Substitutions in a nanobody against a Sphingomonas nucleotidyltransferase substrate binding protein

The target is a nucleotidyltransferase substrate binding protein (TIGR01987 family) from Sphingomonas.

Target sequence: MPHSDDLATPRWRQRLDEYARALVLLRCTDAIRRARPLTEAEEAGLIQFFNLTAELGWKTMALRLRSDGIDVPAAPLPAIRGAMRAGLIEDGDRWAAAIERRNRMAHVYDPAAFAALAVDIPGRFLSLFDALPGRMM

Starting nanobody, numbered sequentially along the chain: EVQLVESGGGLVQAGGSLGLSCSASGLTFSTDSMGWYRQAPGKQREFVARIYPGDLAFYADTVKGRFTISRDNAKNTVYLQMNSLKPEDTAVYYCSSRDLNFREYWGQGTLVTVSS

Structure prediction before any mutation:
Amino acid sequence: MPHSDDLATPRWRQRLDEYARALVLLRCTDAIRRARPLTEAEEAGLIQFFNLTAELGWKTMALRLRSDGIDVPAAPLPAIRGAMRAGLIEDGDRWAAAIERRNRMAHVYDPAAFAALAVDIPGRFLSLFDALPGRMM
Amino acid sequence: EVQLVESGGGLVQAGGSLGLSCSASGLTFSTDSMGWYRQAPGKQREFVARIYPGDLAFYADTVKGRFTISRDNAKNTVYLQMNSLKPEDTAVYYCSSRDLNFREYWGQGTLVTVSS
Repeated sequence: MPHSDDLATPRWRQRLDEYARALVLLRCTDAIRRARPLTEAEEAGLIQFFNLTAELGWKTMALRLRSDGIDVPAAPLPAIRGAMRAGLIEDGDRWAAAIERRNRMAHVYDPAAFAALAVDIPGRFLSLFDALPGRMM
Repeated sequence: EVQLVESGGGLVQAGGSLGLSCSASGLTFSTDSMGWYRQAPGKQREFVARIYPGDLAFYADTVKGRFTISRDNAKNTVYLQMNSLKPEDTAVYYCSSRDLNFREYWGQGTLVTVSS
């Protein structure tokens, strides 16, 4: 059994590291947005980092649950519900809203949808995302 | 090659404060996440805090609001400021680094004793 690889960095912890690094990028891009208008390329980056953070969040939940022997489907809502039940997150409704927003933003670029997301990132989603790593440990 | 050296441990009374530091060499400090763990006698090592590039930090629930992790990339140093210390914070505190390939490195530890 390759015991050292499992003990050094379990897969859910590796995913959590990726999540945290994506969250740094999202925060950096939001800081730029707050200082000046973004270019269209930077708007795409903000969306991408939001979507990546939301995706890595539910995937981390699923892997963390599986590490405790809780089998969940590889899908966002089952992972969020399982994480709520296990006490890994407190606000499943906001997590579900983040996933819904990711799904909407994956389609046609819409300036009104972007403007709403840009308000909601600091007002609704950053505090939600910040809370995840501490509860996983 | 990689060396992490903790300092700042000692004896402190409950309610007091103590600052730890960890100097790193032989690694790419600016891209690594840095963390603090602790181990009380007879117990398993437990997570305390971790800080990522961009100064995003996370804490164990038992230390939130009392402990602060920070980093100085110019000095290759990570810090742990511990306030409102309790006897249950008594432990050997270990510095850790984790690189982009998820390899972890550990220091030798520094003893913190909190007396009532």

All the structures and binding effects described here are computed by a prediction model, and none is measured in a laboratory.

The first variant carries R98Y in the nanobody's CDR3, and it comes out far behind the starting design in the prediction. R98 forms a salt bridge with target D17, although it also lies near the positively charged target R13. Tyrosine removes both the attraction and the repulsion, and the model finds no reliable placement for this variant. The salt bridge may matter with the rest of the sequence as it stands, and the starting design is kept.

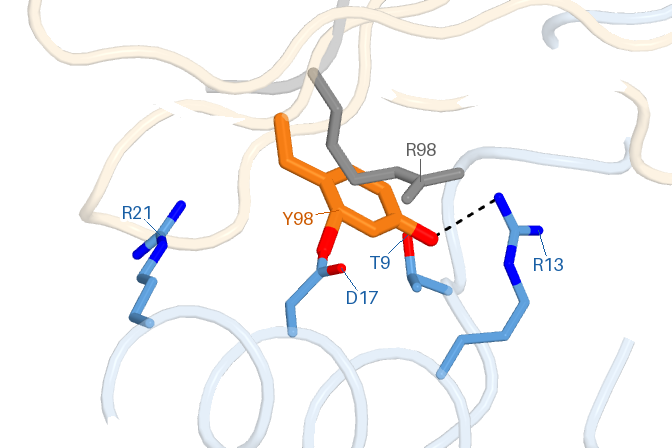
R98Y beside target T9, R13, D17 and R21, with the old side chain in gray, the new one in orange and target residues in blue. Only one of the repeated predictions is pictured each time, with dashes for its possible hydrogen bonds; only those that persist from model to model count as bonds in the text.

Combining R98N, L100E and E104Y, all in CDR3, lowers predicted affinity relative to the start. Asparagine cannot keep the salt bridge to target D17, glutamate replaces a leucine resting against target R21, and tyrosine replaces a glutamate that only grazes target T9. E100 could in principle pair with target R21, but the binding mode is too uncertain to show this or to single out a cause.

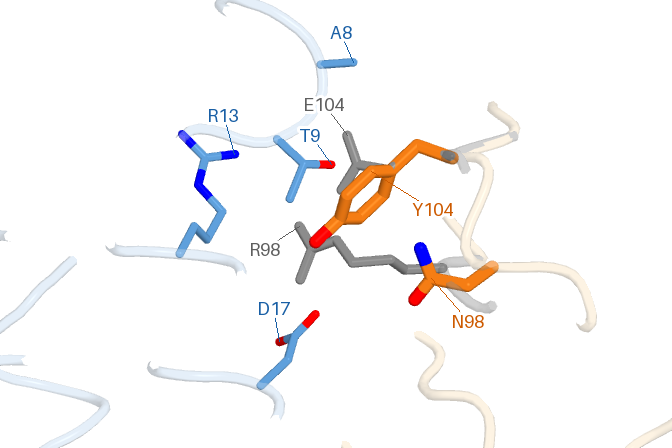
E104Y and R98N overlaid on the earlier design's pose, near target A8, T9, R13 and D17.

With L56Y in CDR2, Y59T just beyond it and F102H in CDR3, the next variant comes out ahead in the prediction. L56 lies against target L23, V24 and R27. The larger Y56 keeps those contacts, reaches target A20 and P133, and hydrogen bonds to the backbone of target D130, while nanobody F58 loses its contact with that aspartate.

H102 stays against target Q14 and E18, giving up the phenylalanine's contact with target D17 and backbone hydrogen bond to target T9 for a hydrogen bond to target E18. Y59 only brushes target G134, and T59 makes no lasting contact. Rings that can both pack and hydrogen bond plausibly explain the gain, though no substitution is tested alone. All three pass into the best design so far.

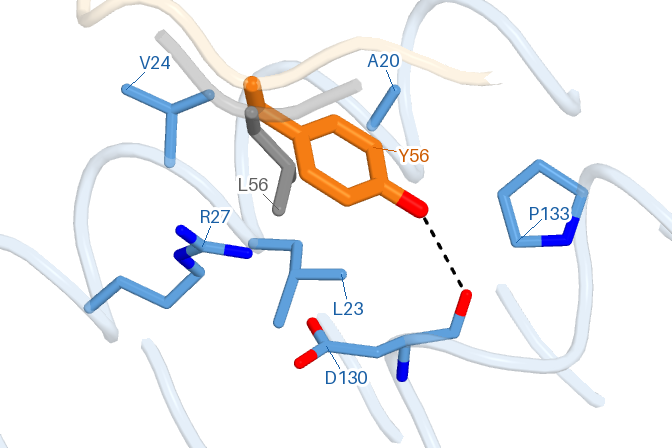
L56Y among target A20, L23, V24, R27, D130 and P133.

On this new background, E104Y alone gives a much lower predicted affinity. Nanobody E104 now hydrogen bonds to target T9, in a loop near the target's N terminus. A bulky, neutral ring may suit this polar spot less well than a carboxylate, although the variant cannot be placed with confidence. E104 stays.

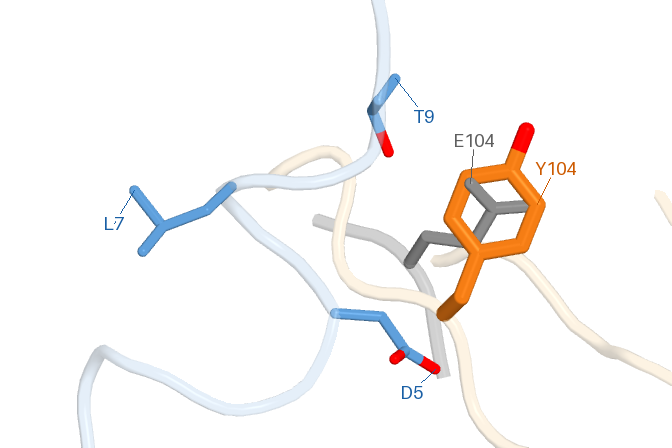
E104Y next to target D5, L7 and T9.

R98K falls far behind the best design so far in the prediction. Here R98 has its salt bridge to target D17 and also a backbone hydrogen bond with target R21. Lysine retains the charge but lacks arginine's flat, branched hydrogen-bonding tip, and no dependable complex emerges. Positive charge alone therefore seems insufficient at this position.

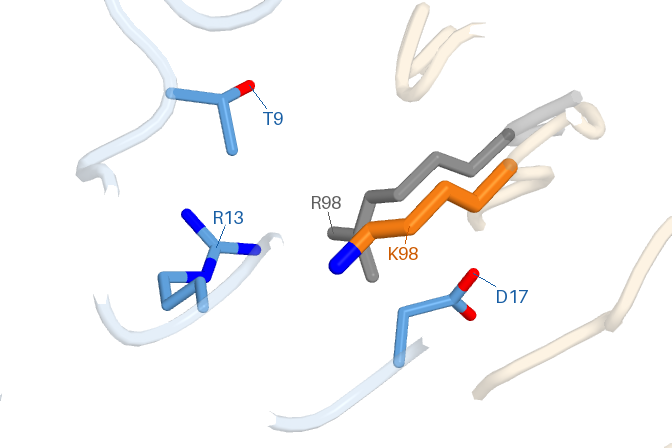
R98K with target T9, R13 and D17.

The next variant makes a substitution in each CDR, T31H, Y56H and E104A, and its predicted affinity is far lower. T31 has a backbone hydrogen bond with target R21, which a new side chain need not break. Histidine at 56, however, lacks the hydroxyl and length of the tyrosine that reaches target D130, and alanine at 104 has no side-chain group to bond with target T9. These losses are inferred, since the model leaves the pose unresolved, and the variant is dropped.

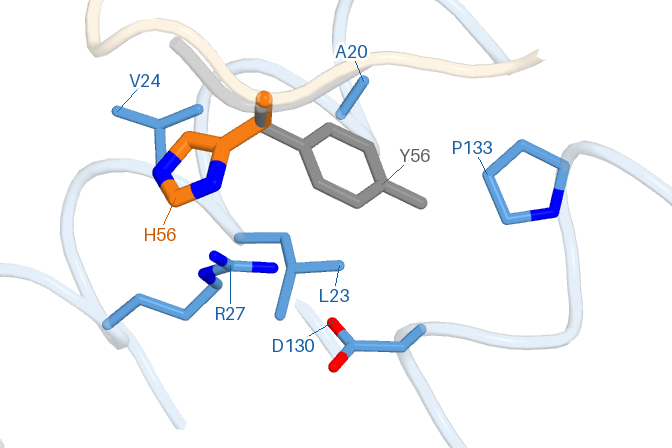
Y56H overlaid on the earlier design's pose, among target A20, L23, V24, R27, D130 and P133.

D32N, in CDR1, comes out ahead in the prediction. Both aspartate and asparagine make only glancing contact with target R21, so the contacts do not explain the gain. The substitution removes a negative charge while keeping nearly the same shape, and it joins the best design so far.

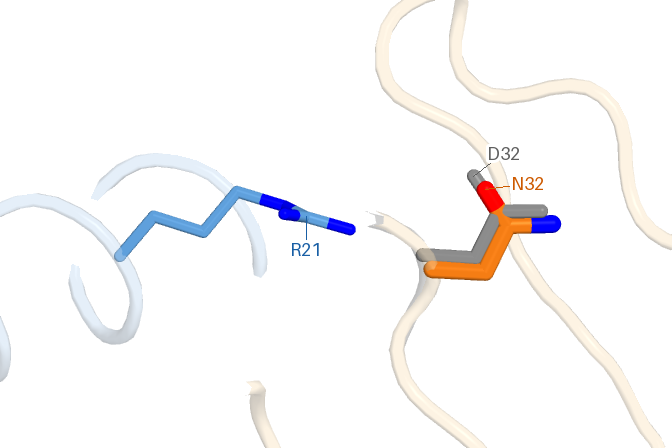
D32N beside target R21.

Predicted affinity drops sharply with L100D and H102Q in CDR3. L100 rests against target R21, while H102 lies against target Q14 and E18 and hydrogen bonds to the latter. The variant, whose placement is uncertain, gives up both a nonpolar side chain and a ring. An acid at 100 has now appeared in two losing variants, which suggests that target R21 may be better met by nonpolar packing, although other substitutions accompany it both times.

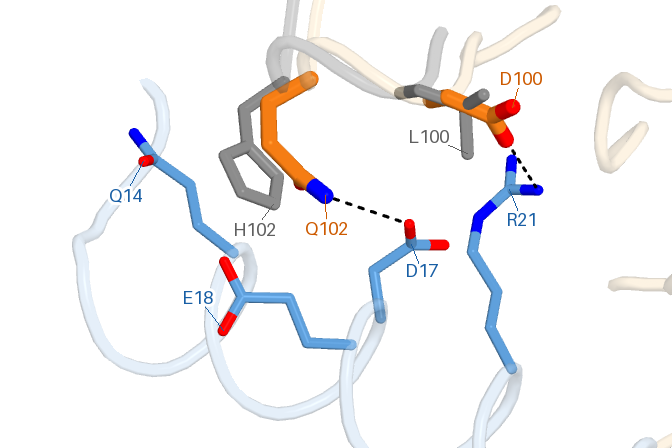
H102Q and L100D with target Q14, D17, E18 and R21.

Together, P53Y, Y56L and H102Y come out far behind in the prediction. P53, in CDR2, lightly touches target R21 and V24, and replacing its rigid ring could reshape the loop. Returning to leucine at 56 removes the hydroxyl available to the backbone of target D130, and tyrosine at 102 may be too long to reproduce histidine's bond to target E18. Without a trustworthy pose, these possibilities cannot be separated.

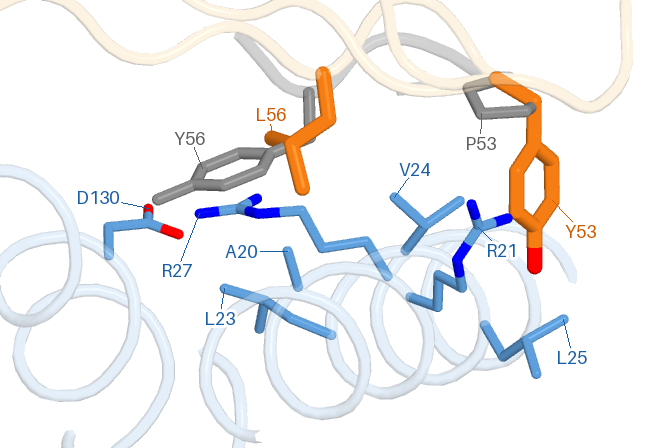
Y56L and P53Y near target A20, R21, L23, V24, R27 and D130.

For Y52R, a single substitution in CDR2, predicted affinity is much lower. Y52 hydrogen bonds to target D17 and lies along the target helix over D17, A20 and R21. Arginine might seem a natural partner for that aspartate, but the model cannot settle on a complex. A likely reading is that the site needs the ring's packing, and that a positive charge so near target R21 adds a penalty.

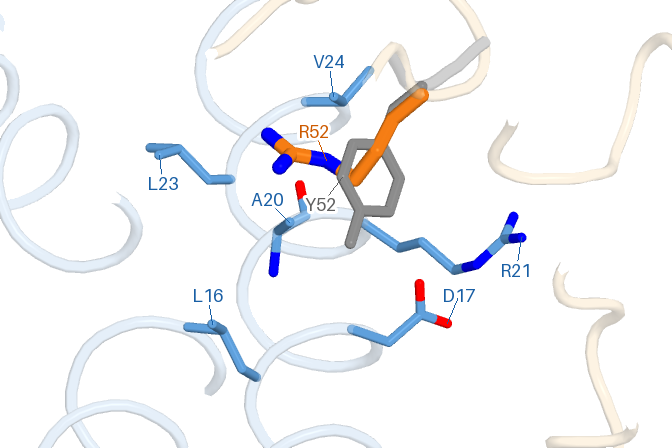
Y52R overlaid on the earlier design's pose, with target residues including D17, A20 and R21.

Pairing S33Y in CDR1 with Y52K also lands far behind in the prediction. The small S33 sits at the edge of contact with target D17 and R21, where tyrosine could cause crowding, though no reliable structure confirms it. Lysine at 52, like arginine, trades the ring and hydroxyl for a flexible, charged chain. The best design so far keeps S33 and Y52.

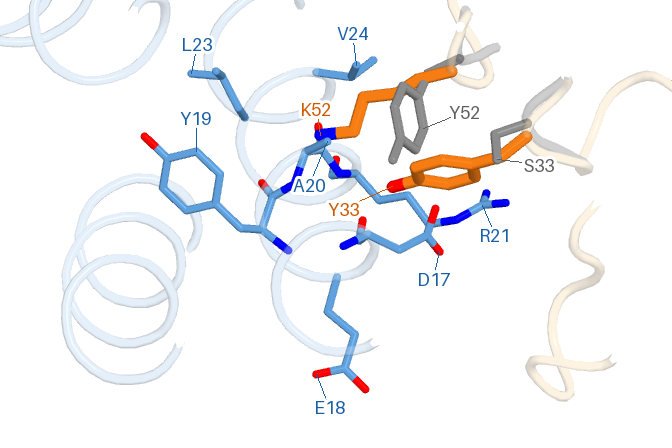
Y52K and S33Y overlaid on the earlier design's pose, with target residues including D17, A20, R21 and V24.

The next variant combines R98Y and R103K in CDR3, and it comes out far ahead in the prediction. Position 98 gives up its salt bridge to target D17 and no longer holds a positive charge near target R13. Y98 instead nestles against target T9 and D17 and hydrogen bonds to the threonine. K103 just reaches target D6, whereas R103 has no persistent contact.

Other contacts shift as well. Nanobody E104 gains a salt bridge with target R13, and F58 meets target G134. Against that, Y56 leaves target A20, and nanobody R50 comes near the like-charged target R13. R98Y alone fares badly in the starting design, so its effect appears to depend on R103K, on the substitutions accepted since, or on both. The pair is carried into the best design so far.

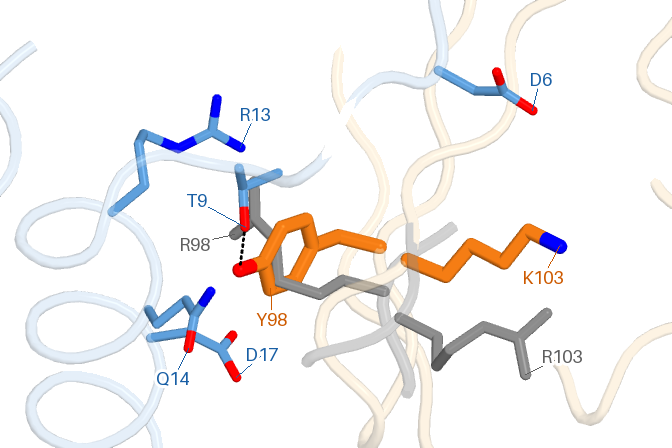
R98Y and R103K with target D6, T9, R13, Q14 and D17.

Y52V with Y56R, both in CDR2, gives a far lower predicted affinity. Valine cannot supply the hydrogen bond from Y52 to target D17. Arginine replaces a ring that lies against target L23, R27, D130 and P133, and it may be repelled by target R27. The new contacts cannot be read with confidence, but the result fits earlier losses involving either tyrosine.

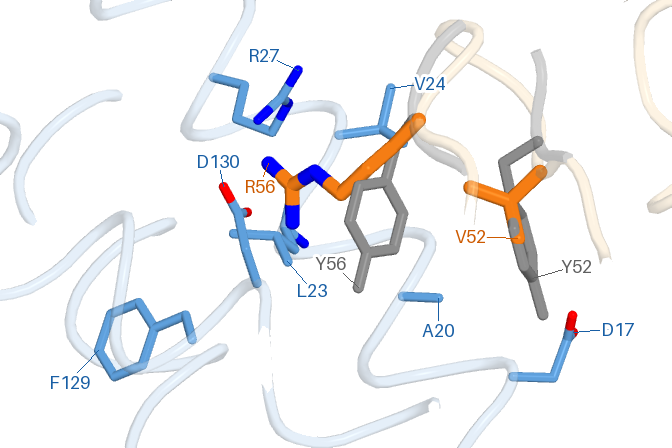
Y56R and Y52V overlaid on the earlier design's pose, near target D17, A20, L23, V24, R27 and D130.

E104P puts the design far behind in the prediction. Proline cannot form the glutamate's salt bridge with target R13, and it also constrains the CDR3 backbone. No convincing pose is found. Since tyrosine also does poorly here, loss of the carboxylate is the simplest shared explanation, and E104 is retained.

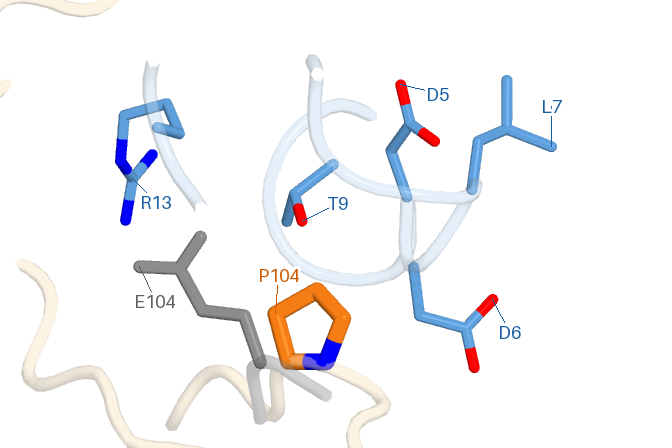
E104P overlaid on the earlier design's pose, beside target D5, D6, L7, T9 and R13.

When Y52Q, Y98V and L100F are made together, predicted affinity is much lower. Glutamine can hydrogen bond but lacks the ring that Y52 lays over target D17, A20 and R21. Valine lacks the reach and hydroxyl of Y98 toward target T9, and phenylalanine adds bulk where L100 meets target R21. Any of these could contribute, as the binding mode is unclear, and none is kept.

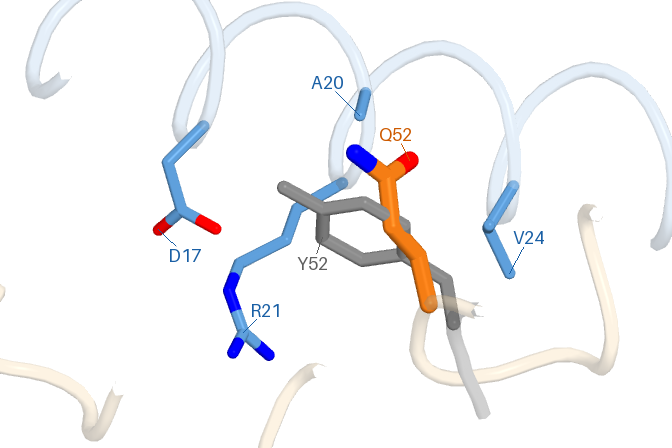
Y52Q overlaid on the earlier design's pose, with target D17, A20, R21 and V24.

The best design overall carries D32N, L56Y, Y59T, R98Y, F102H and R103K. Its predicted affinity is far higher than that of the starting nanobody, and its interface is modelled with confidence.

Final sequence: EVQLVESGGGLVQAGGSLGLSCSASGLTFSTNSMGWYRQAPGKQREFVARIYPGDYAFTADTVKGRFTISRDNAKNTVYLQMNSLKPEDTAVYYCSSYDLNHKEYWGQGTLVTVSS

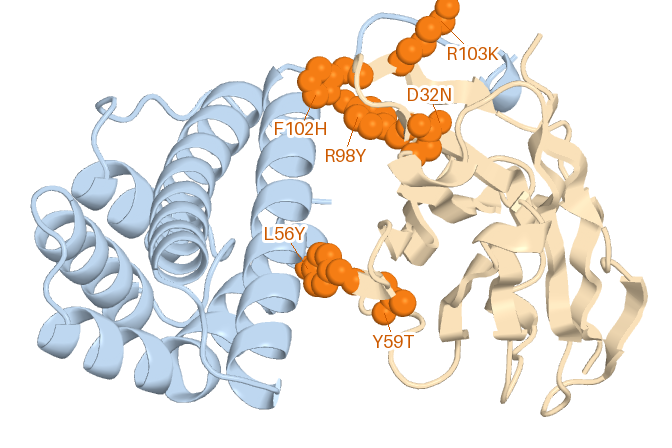
The whole final complex, with the target in pale blue, the nanobody in pale orange and side chains that differ from the start as orange spheres.

Against this target, the predictions favor rings that both pack and hydrogen bond. In CDR2, that means tyrosine at 52 for target D17, A20 and R21, and tyrosine at 56 for target L23, R27, P133 and the D130 backbone. In CDR3, they favor histidine at 102, which ends up against target Q14 and D17 with a backbone hydrogen bond to target T9. Tyrosine at 98 suits target T9 and D17, but is favored only alongside the other accepted substitutions.

Around these rings, the favored design keeps glutamate at 104 for target R13, and meets target R21 with leucine at 100 and a backbone hydrogen bond from T31. Nanobody F58 covers target P133 and G134, and framework F47 rests on target M137. Asparagine is preferred to aspartate at nanobody position 32. The predictions argue against replacing Y52, Y56 or E104, and against assuming that an opposite charge will help: variants with a basic residue at 52 or an acidic one at 100 all come out behind, though most carry other substitutions too.